# Nanobody swaps against pyridoxamine 5'-phosphate oxidase

An aspartate in a surface loop is the centerpiece of this site on pyridoxamine 5'-phosphate oxidase from a Deltaproteobacteria bacterium. The binder is a 126-residue nanobody. All structures and binding effects here, however believable, are computed rather than measured.

Target sequence: MDLEQYFKDANGFGVLSTADETGKVNAAIYSKPHMIDGYACFIMNKKLSKQNLDKNPYAHFLFMEKGEGYKGLRISLEKVKEVQDEELIASLSRRKEASMMKKENSSQYLVSFKIIKVVELIGNKEVKI

Starting nanobody: QVQLVESGGGLVQAGGSLRLSCAVSGRLSINVRLGWFRQAPGKEREFVATISGVFGETLYADSVKGRFTISRDTAKNMVFLQMNSLKIEDTALYYCAVARSTSYGKPVPVDQVLYWGQGTQVTVSS

The predicted pose of the binder on its target:
Amino acid sequence: MDLEQYFKDANGFGVLSTADETGKVNAAIYSKPHMIDGYACFIMNKKLSKQNLDKNPYAHFLFMEKGEGYKGLRISLEKVKEVQDEELIASLSRRKEASMMKKENSSQYLVSFKIIKVVELIGNKEVKI
Amino acid sequence: QVQLVESGGGLVQAGGSLRLSCAVSGRLSINVRLGWFRQAPGKEREFVATISGVFGETLYADSVKGRFTISRDTAKNMVFLQMNSLKIEDTALYYCAVARSTSYGKPVPVDQVLYWGQGTQVTVSS
């Protein structure tokens, strides 16, 4: 499966799960990842998910496609890098919105993950990538 | 739709240097690696080096580490292979390639290549 094409085409809801160093779990809504240089990349603000990843690099992305049948993917992730490249982040963002005006205190990070394993949303069948 | 044109091959003495260039035309995905493969007479095409398209992460075959350097000029859409300390065993047809990203830190398999150049000959003499 080509994950870049999959996420380009698919519409749905995404949940990124993270944990602190003691295993306390958090789950948050995230848009589909950007596939860059073989990484799954998310634009993240400095909130609990990002704070967890500073101390525990493992994450899980659950993506459920819109429509019937509970189709989608679950993706096991390991953080490998993060950058604050404002130009790169802007180039990846959706079309500029009024709310996207420059904010000095809005720290955004492009967080890049190695993909460990991909399974179907239901049934745990491994998906080859 | 994507075209790759290599240049810079030639005849060189062992211990010498060459710089290969690859002009890339067309639109590339941000989820690719660019690089070089080579094929010696009677052998299978083998991985030499790649560089990732956005973060510039490099990977080298063990046989060329420390001697070859891959680089990119993103403004000119060019990929380069600086080959130093050349050995007779480096004699091959060198191909520029664009490939899907694969397992991190591992050589890119030939079947992951999306686009090939026509190749440029490098011949190393004693």

Numbering is sequential along each chain, without an antibody scheme. The aspartate is the target's Asp37, hydrogen-bonded by the binder's CDR1 and CDR2 and flanked by the target's Ile36, Gly38 and Tyr39. Every swap is made in the binder, on the best design so far.

## p.Ser52Asp and p.Val54Ile

In terms of predicted binding, these CDR2 swaps are a large step backward from the starting design. Ser52 hydrogen-bonds to the target's Asp37, and Val54 nestles against Ile36, Asp37 and Leu88. The variant has no reliable placement. A carboxylate beside Asp37 probably repels it, though the bulkier isoleucine may contribute.

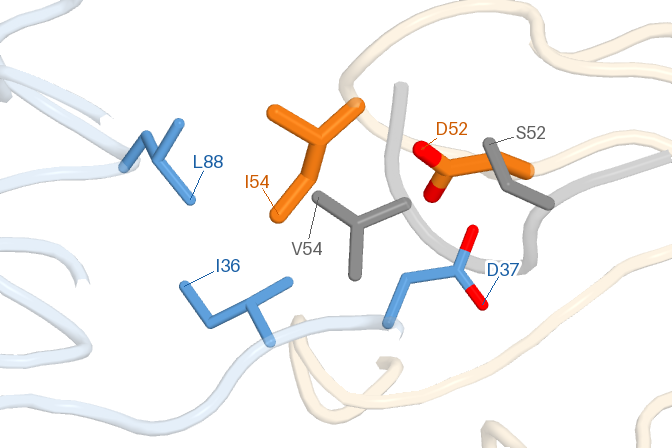
Binder swaps p.Ser52Asp and p.Val54Ile with target Ile36, Asp37 and Leu88, showing old side chains in gray, new ones in orange and target residues in blue. The close-ups each come from a single predicted structure, whose polar contacts are dashed; the text counts only contacts that most of the models share.

## p.Ser101Ala

Given p.Ser101Ala in CDR3, the binder is expected to bind better. Serine's hydrogen bond to the target's Gly38 backbone gives way to alanine resting against Asp37, and the binder's Arg100 gains packing on the target's Asp2. A snug fit seems to matter more here than the hydroxyl. This swap is carried forward.

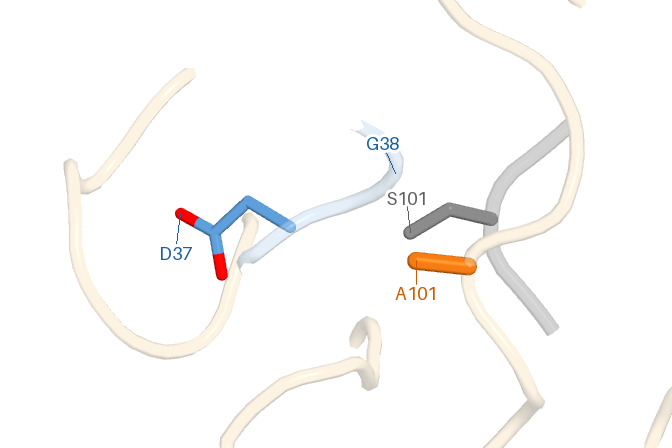
p.Ser101Ala with target Asp37 and Gly38.

## p.Arg100Leu and p.Ala101Leu

Following these CDR3 swaps, predicted binding falls sharply. Arg100 forms a salt bridge with the target's Asp2, and Ala101 touches Asp37, but the double leucine variant cannot be placed with confidence. Lost charge pairing and crowding are both possible causes.

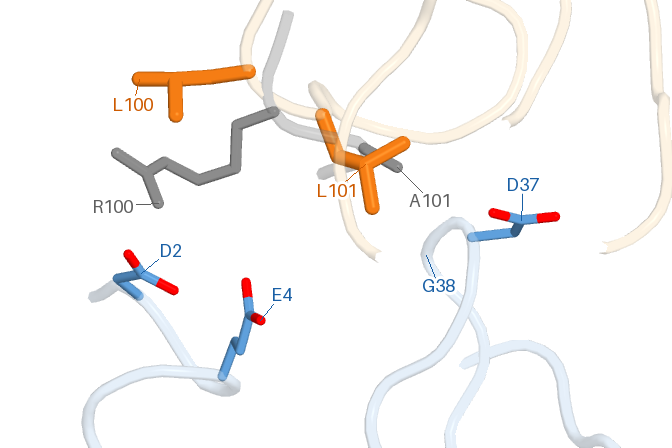
p.Arg100Leu and p.Ala101Leu with target Asp2, Glu4, Asp37 and Gly38.

## p.Glu57Ile and p.Arg100Asn

For modelled binding, this pair is a major setback from the best design so far. Glu57 in CDR2 hydrogen-bonds to the target's Tyr39 and pairs with Lys81, while Arg100 pairs with Asp2. Neither replacement can form a salt bridge, which may explain why no dependable binding arrangement emerges.

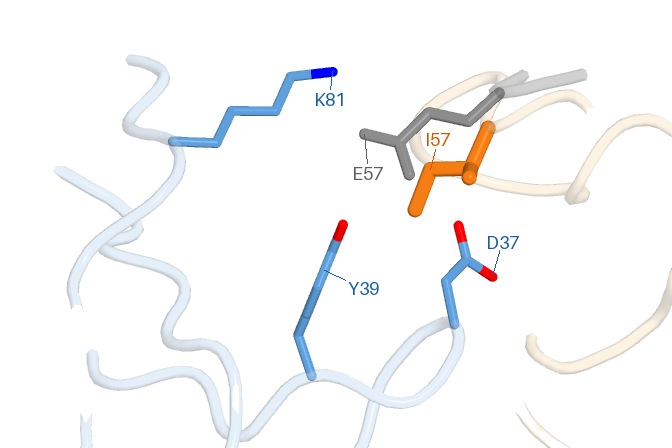
p.Glu57Ile with target Asp37, Tyr39 and Lys81.

## p.Ala101Leu

With p.Ala101Leu alone, the binder is predicted to bind worse. Leucine touches the target's Gly38 as well as Asp37, and the binder's Phe55 reaches Cys41 and Leu110. However, the binder's Arg100 loses the target's Asp2, and Asn31 loses Met35, so the extra bulk apparently displaces its neighbors. The steeper fall when p.Arg100Leu is included suggests that arginine contributes too.

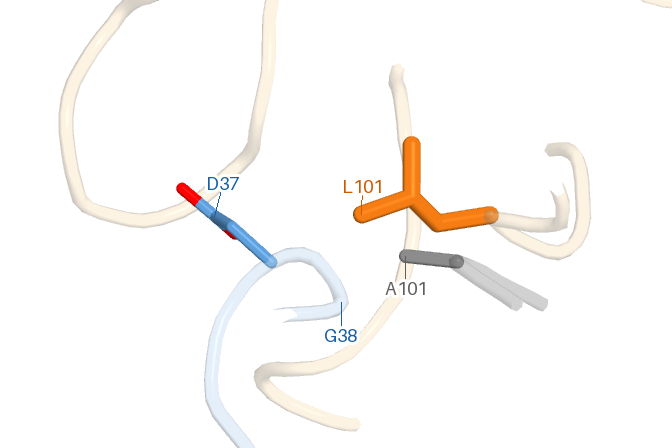
p.Ala101Leu with target Asp37 and Gly38.

## p.Phe55Arg

After p.Phe55Arg in CDR2, computed binding is greatly reduced. The phenylalanine lies against the target's Ile36, Asp37, Tyr39 and Lys81, whereas the arginine variant finds no convincing position. This patch probably suits a flat, nonpolar ring better than a flexible positive charge near Lys81.

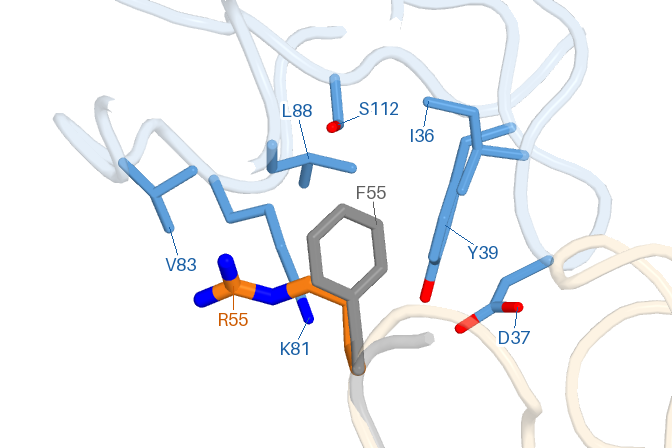
p.Phe55Arg, laid onto the earlier design's pose, with target Ile36, Asp37, Tyr39, Lys81 and Leu88.

## p.Arg33Thr and p.Gly53Tyr

In predicted binding, this pair improves on the best design so far. Position 33 in CDR1 has no lasting target contact before or after, and Tyr53 in CDR2 keeps glycine's backbone hydrogen bond to the target's Asp37. The contacts do not explain the gain, and neither swap can be credited alone. Both are carried forward.

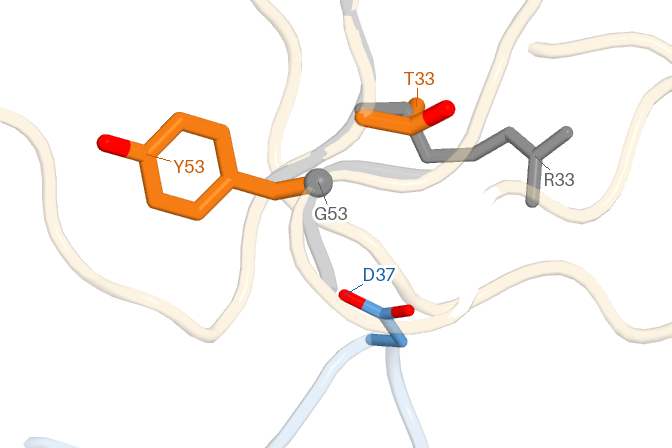
p.Arg33Thr and p.Gly53Tyr with target Asp37.

## p.Glu57Pro

If the binder receives p.Glu57Pro, it is expected to bind far worse. Proline cannot reproduce glutamate's hydrogen bond to the target's Tyr39 or its salt bridge with Lys81, and the variant's placement is uncertain. This points to a need for the carboxylate, although proline may also distort CDR2.

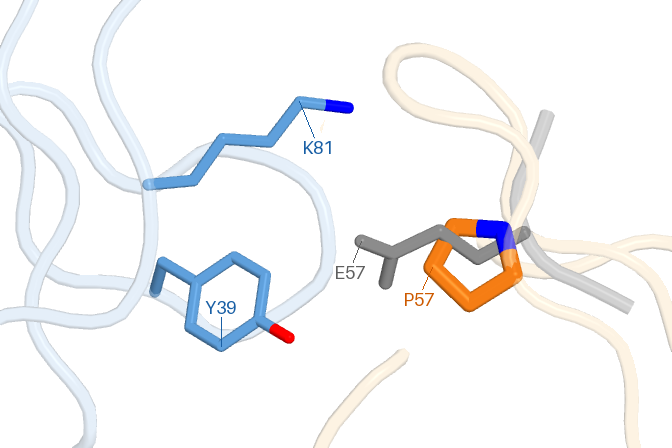
p.Glu57Pro with target Tyr39 and Lys81.

## p.Ser103Tyr

Following p.Ser103Tyr in CDR3, modelled binding is reduced. Serine makes no persistent target contact, while tyrosine lies against the target's Met35, Gly38, Ile115 and Ile129. These added contacts leave the decline unexplained, and show that touching more surface need not help.

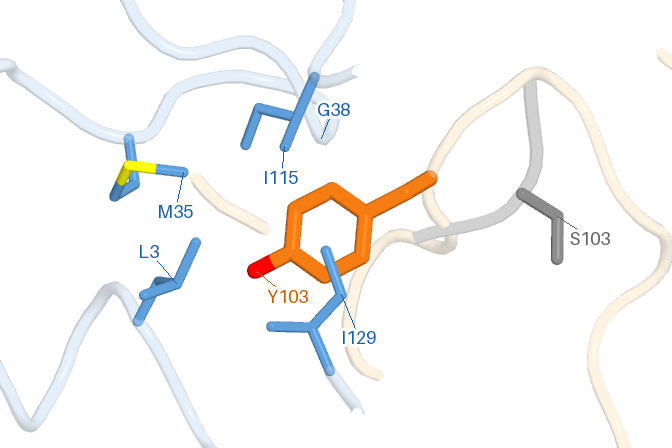
p.Ser103Tyr with target Met35, Gly38, Ile115 and Ile129.

## p.Tyr53Leu and p.Glu57Trp

These CDR2 swaps are a large step down in predicted binding, and no trustworthy complex results. Tyr53 binds the target's Asp37 through its backbone, which leucine could in principle also do. Tryptophan cannot replace Glu57's salt bridge with the target's Lys81, making it the likelier cause, though the two are not separated.

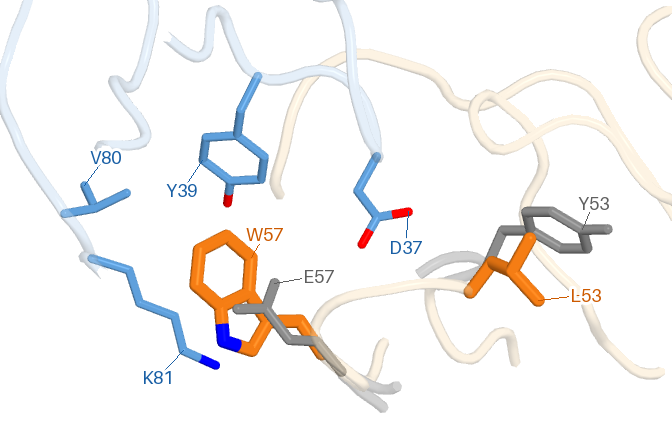
p.Tyr53Leu and p.Glu57Trp with target Asp37, Tyr39 and Lys81.

## p.Ile30Asn and p.Ser52Thr

Given this pair, the binder is predicted to bind better. Asn30 in CDR1 keeps isoleucine's packing on the target's Ile36 and its backbone hydrogen bond with Asp37. Thr52, like serine, touches and hydrogen-bonds to Asp37, presumably through the retained hydroxyl. With the contacts unchanged, the source of the gain is unclear. Both swaps are carried forward.

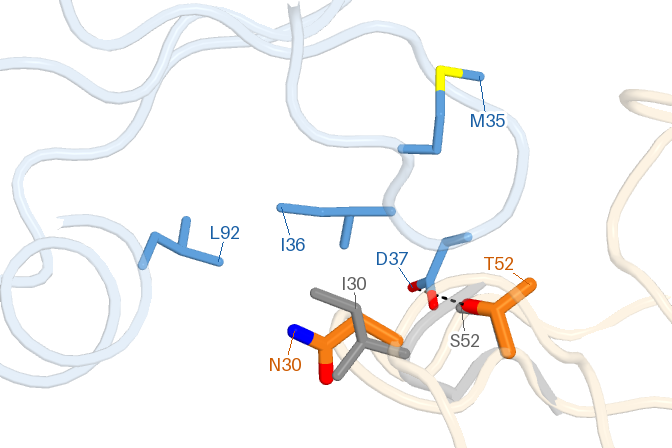
p.Ile30Asn and p.Ser52Thr with target Met35, Ile36, Asp37 and Leu92.

## p.Tyr53Asn and p.Ala101Asp

After these swaps, computed binding is weaker. Asn53 preserves the backbone hydrogen bond to the target's Asp37, and the binder's Phe55 gains contact with Leu110. Asp101, however, only grazes the target's Asp37 and Gly38, losing alanine's close fit. Repulsion between the aspartates is plausible, but removing the tyrosine may also matter.

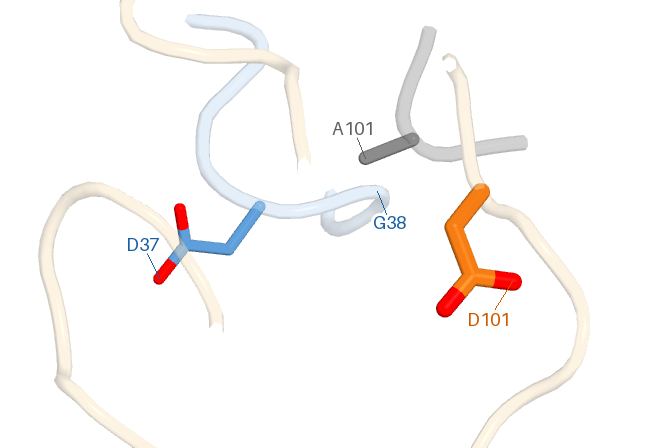
p.Ala101Asp with target Asp37 and Gly38.

## p.Asn31Arg

For predicted binding, p.Asn31Arg in CDR1 falls far behind the best design so far. Asparagine touches the target's Glu4 and Met35 and hydrogen-bonds to the Gly38 backbone. Arginine keeps only the Glu4 packing and adds salt bridges with Asp2 and Glu4.

Elsewhere, the binder's Phe55 gains the target's Cys41 and Leu110, but Ser29 loses its hydrogen bond to Glu4, Asn30 its packing on Ile36, and Arg100 its packing on Asp2. The long side chain seems to win charge pairs at the expense of the surrounding fit.

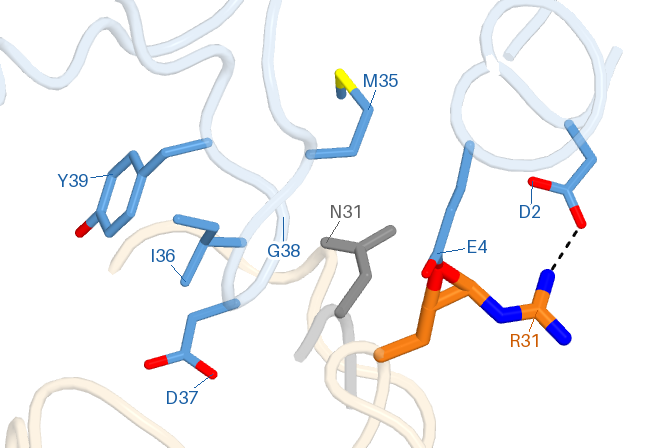
p.Asn31Arg with target Asp2, Glu4, Met35, Ile36 and Gly38.

## p.Asn30Arg and p.Arg100Lys

With these swaps, the binder is expected to bind about as well as before. Arg30 keeps asparagine's contacts, also touches the target's Leu92 and hydrogen-bonds to Ser91. Lys100 retains the salt bridge with the target's Asp2 but loses arginine's packing. Both may be tolerated, or their effects may cancel. Neither is carried forward.

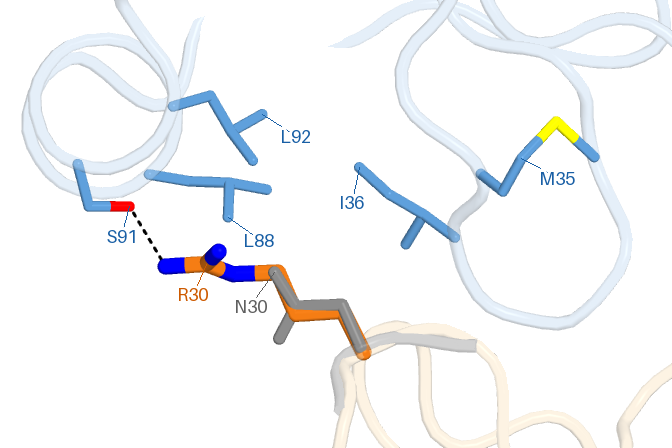
p.Asn30Arg with target Ile36, Ser91 and Leu92.

## p.Ser29Tyr and p.Arg100His

Following this pair, modelled binding drops steeply. Ser29 in CDR1 hydrogen-bonds to the target's Glu4, which tyrosine merely brushes. His100, shorter than arginine and mostly uncharged, scarcely reaches the target's Asp2. The binder probably loses its hold on this acidic patch, through either swap or both.

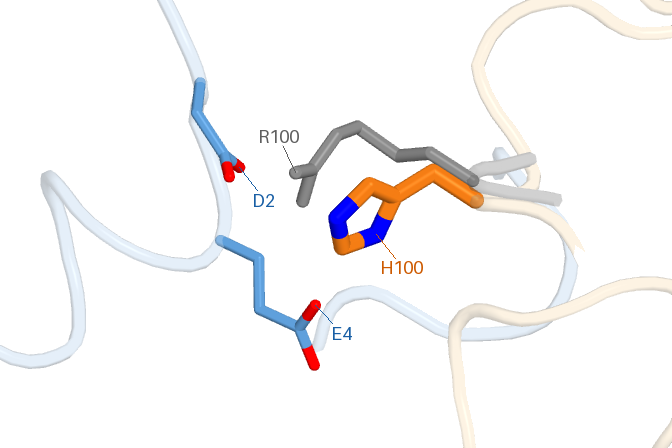
p.Arg100His with target Asp2 and Glu4.

## p.Thr52Lys and p.Glu57Tyr

In terms of predicted binding, these CDR2 swaps are a large step backward. Lys52 still touches the target's Asp37 and hydrogen-bonds to its backbone, but forms no salt bridge. Tyr57 hydrogen-bonds to the target's Lys81, giving up glutamate's salt bridge and its contacts with Tyr39. That loss fits the other Glu57 variants, though lysine's length may also hurt.

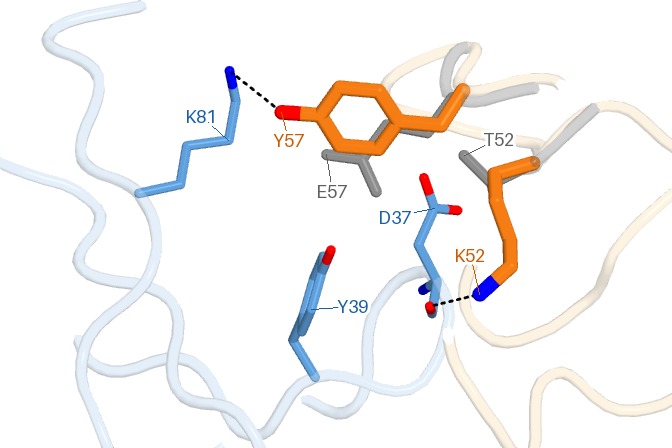
p.Thr52Lys and p.Glu57Tyr with target Asp37, Tyr39 and Lys81.

## What this target wants from a binder

The best design overall combines p.Ile30Asn, p.Arg33Thr, p.Ser52Thr, p.Gly53Tyr and p.Ser101Ala. It is predicted to bind far better than the start, and its interface is modelled with confidence.

Final nanobody: QVQLVESGGGLVQAGGSLRLSCAVSGRLSNNVTLGWFRQAPGKEREFVATITYVFGETLYADSVKGRFTISRDTAKNMVFLQMNSLKIEDTALYYCAVARATSYGKPVPVDQVLYWGQGTQVTVSS

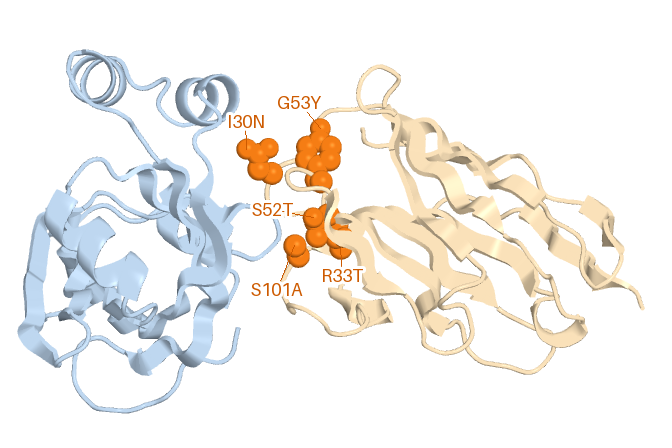
The whole final complex, with the target pale blue, the binder pale orange and side chains that differ from the start as orange spheres.

The predictions favor surrounding the target's Asp37 with backbone hydrogen bonds from binder positions 30, 53, 54 and 55, a small hydroxyl side chain at 52 and alanine at 101. Beside these, the binder's Val54 and Phe55 supply nonpolar packing around the target's Ile36.

On the flanks, they favor binder Glu57 facing the target's Tyr39 and Lys81, and arginine or possibly lysine at 100 facing Asp2, although evidence for both comes mostly from paired swaps. The binder's compact, polar Ser29 and Asn31 suit the target's Glu4 and Gly38 backbone.

The predictions argue against acidic side chains beside the target's Asp37, arginine at binder positions 31 or 55, and bulk at 101 or 103, even where a larger residue adds contacts.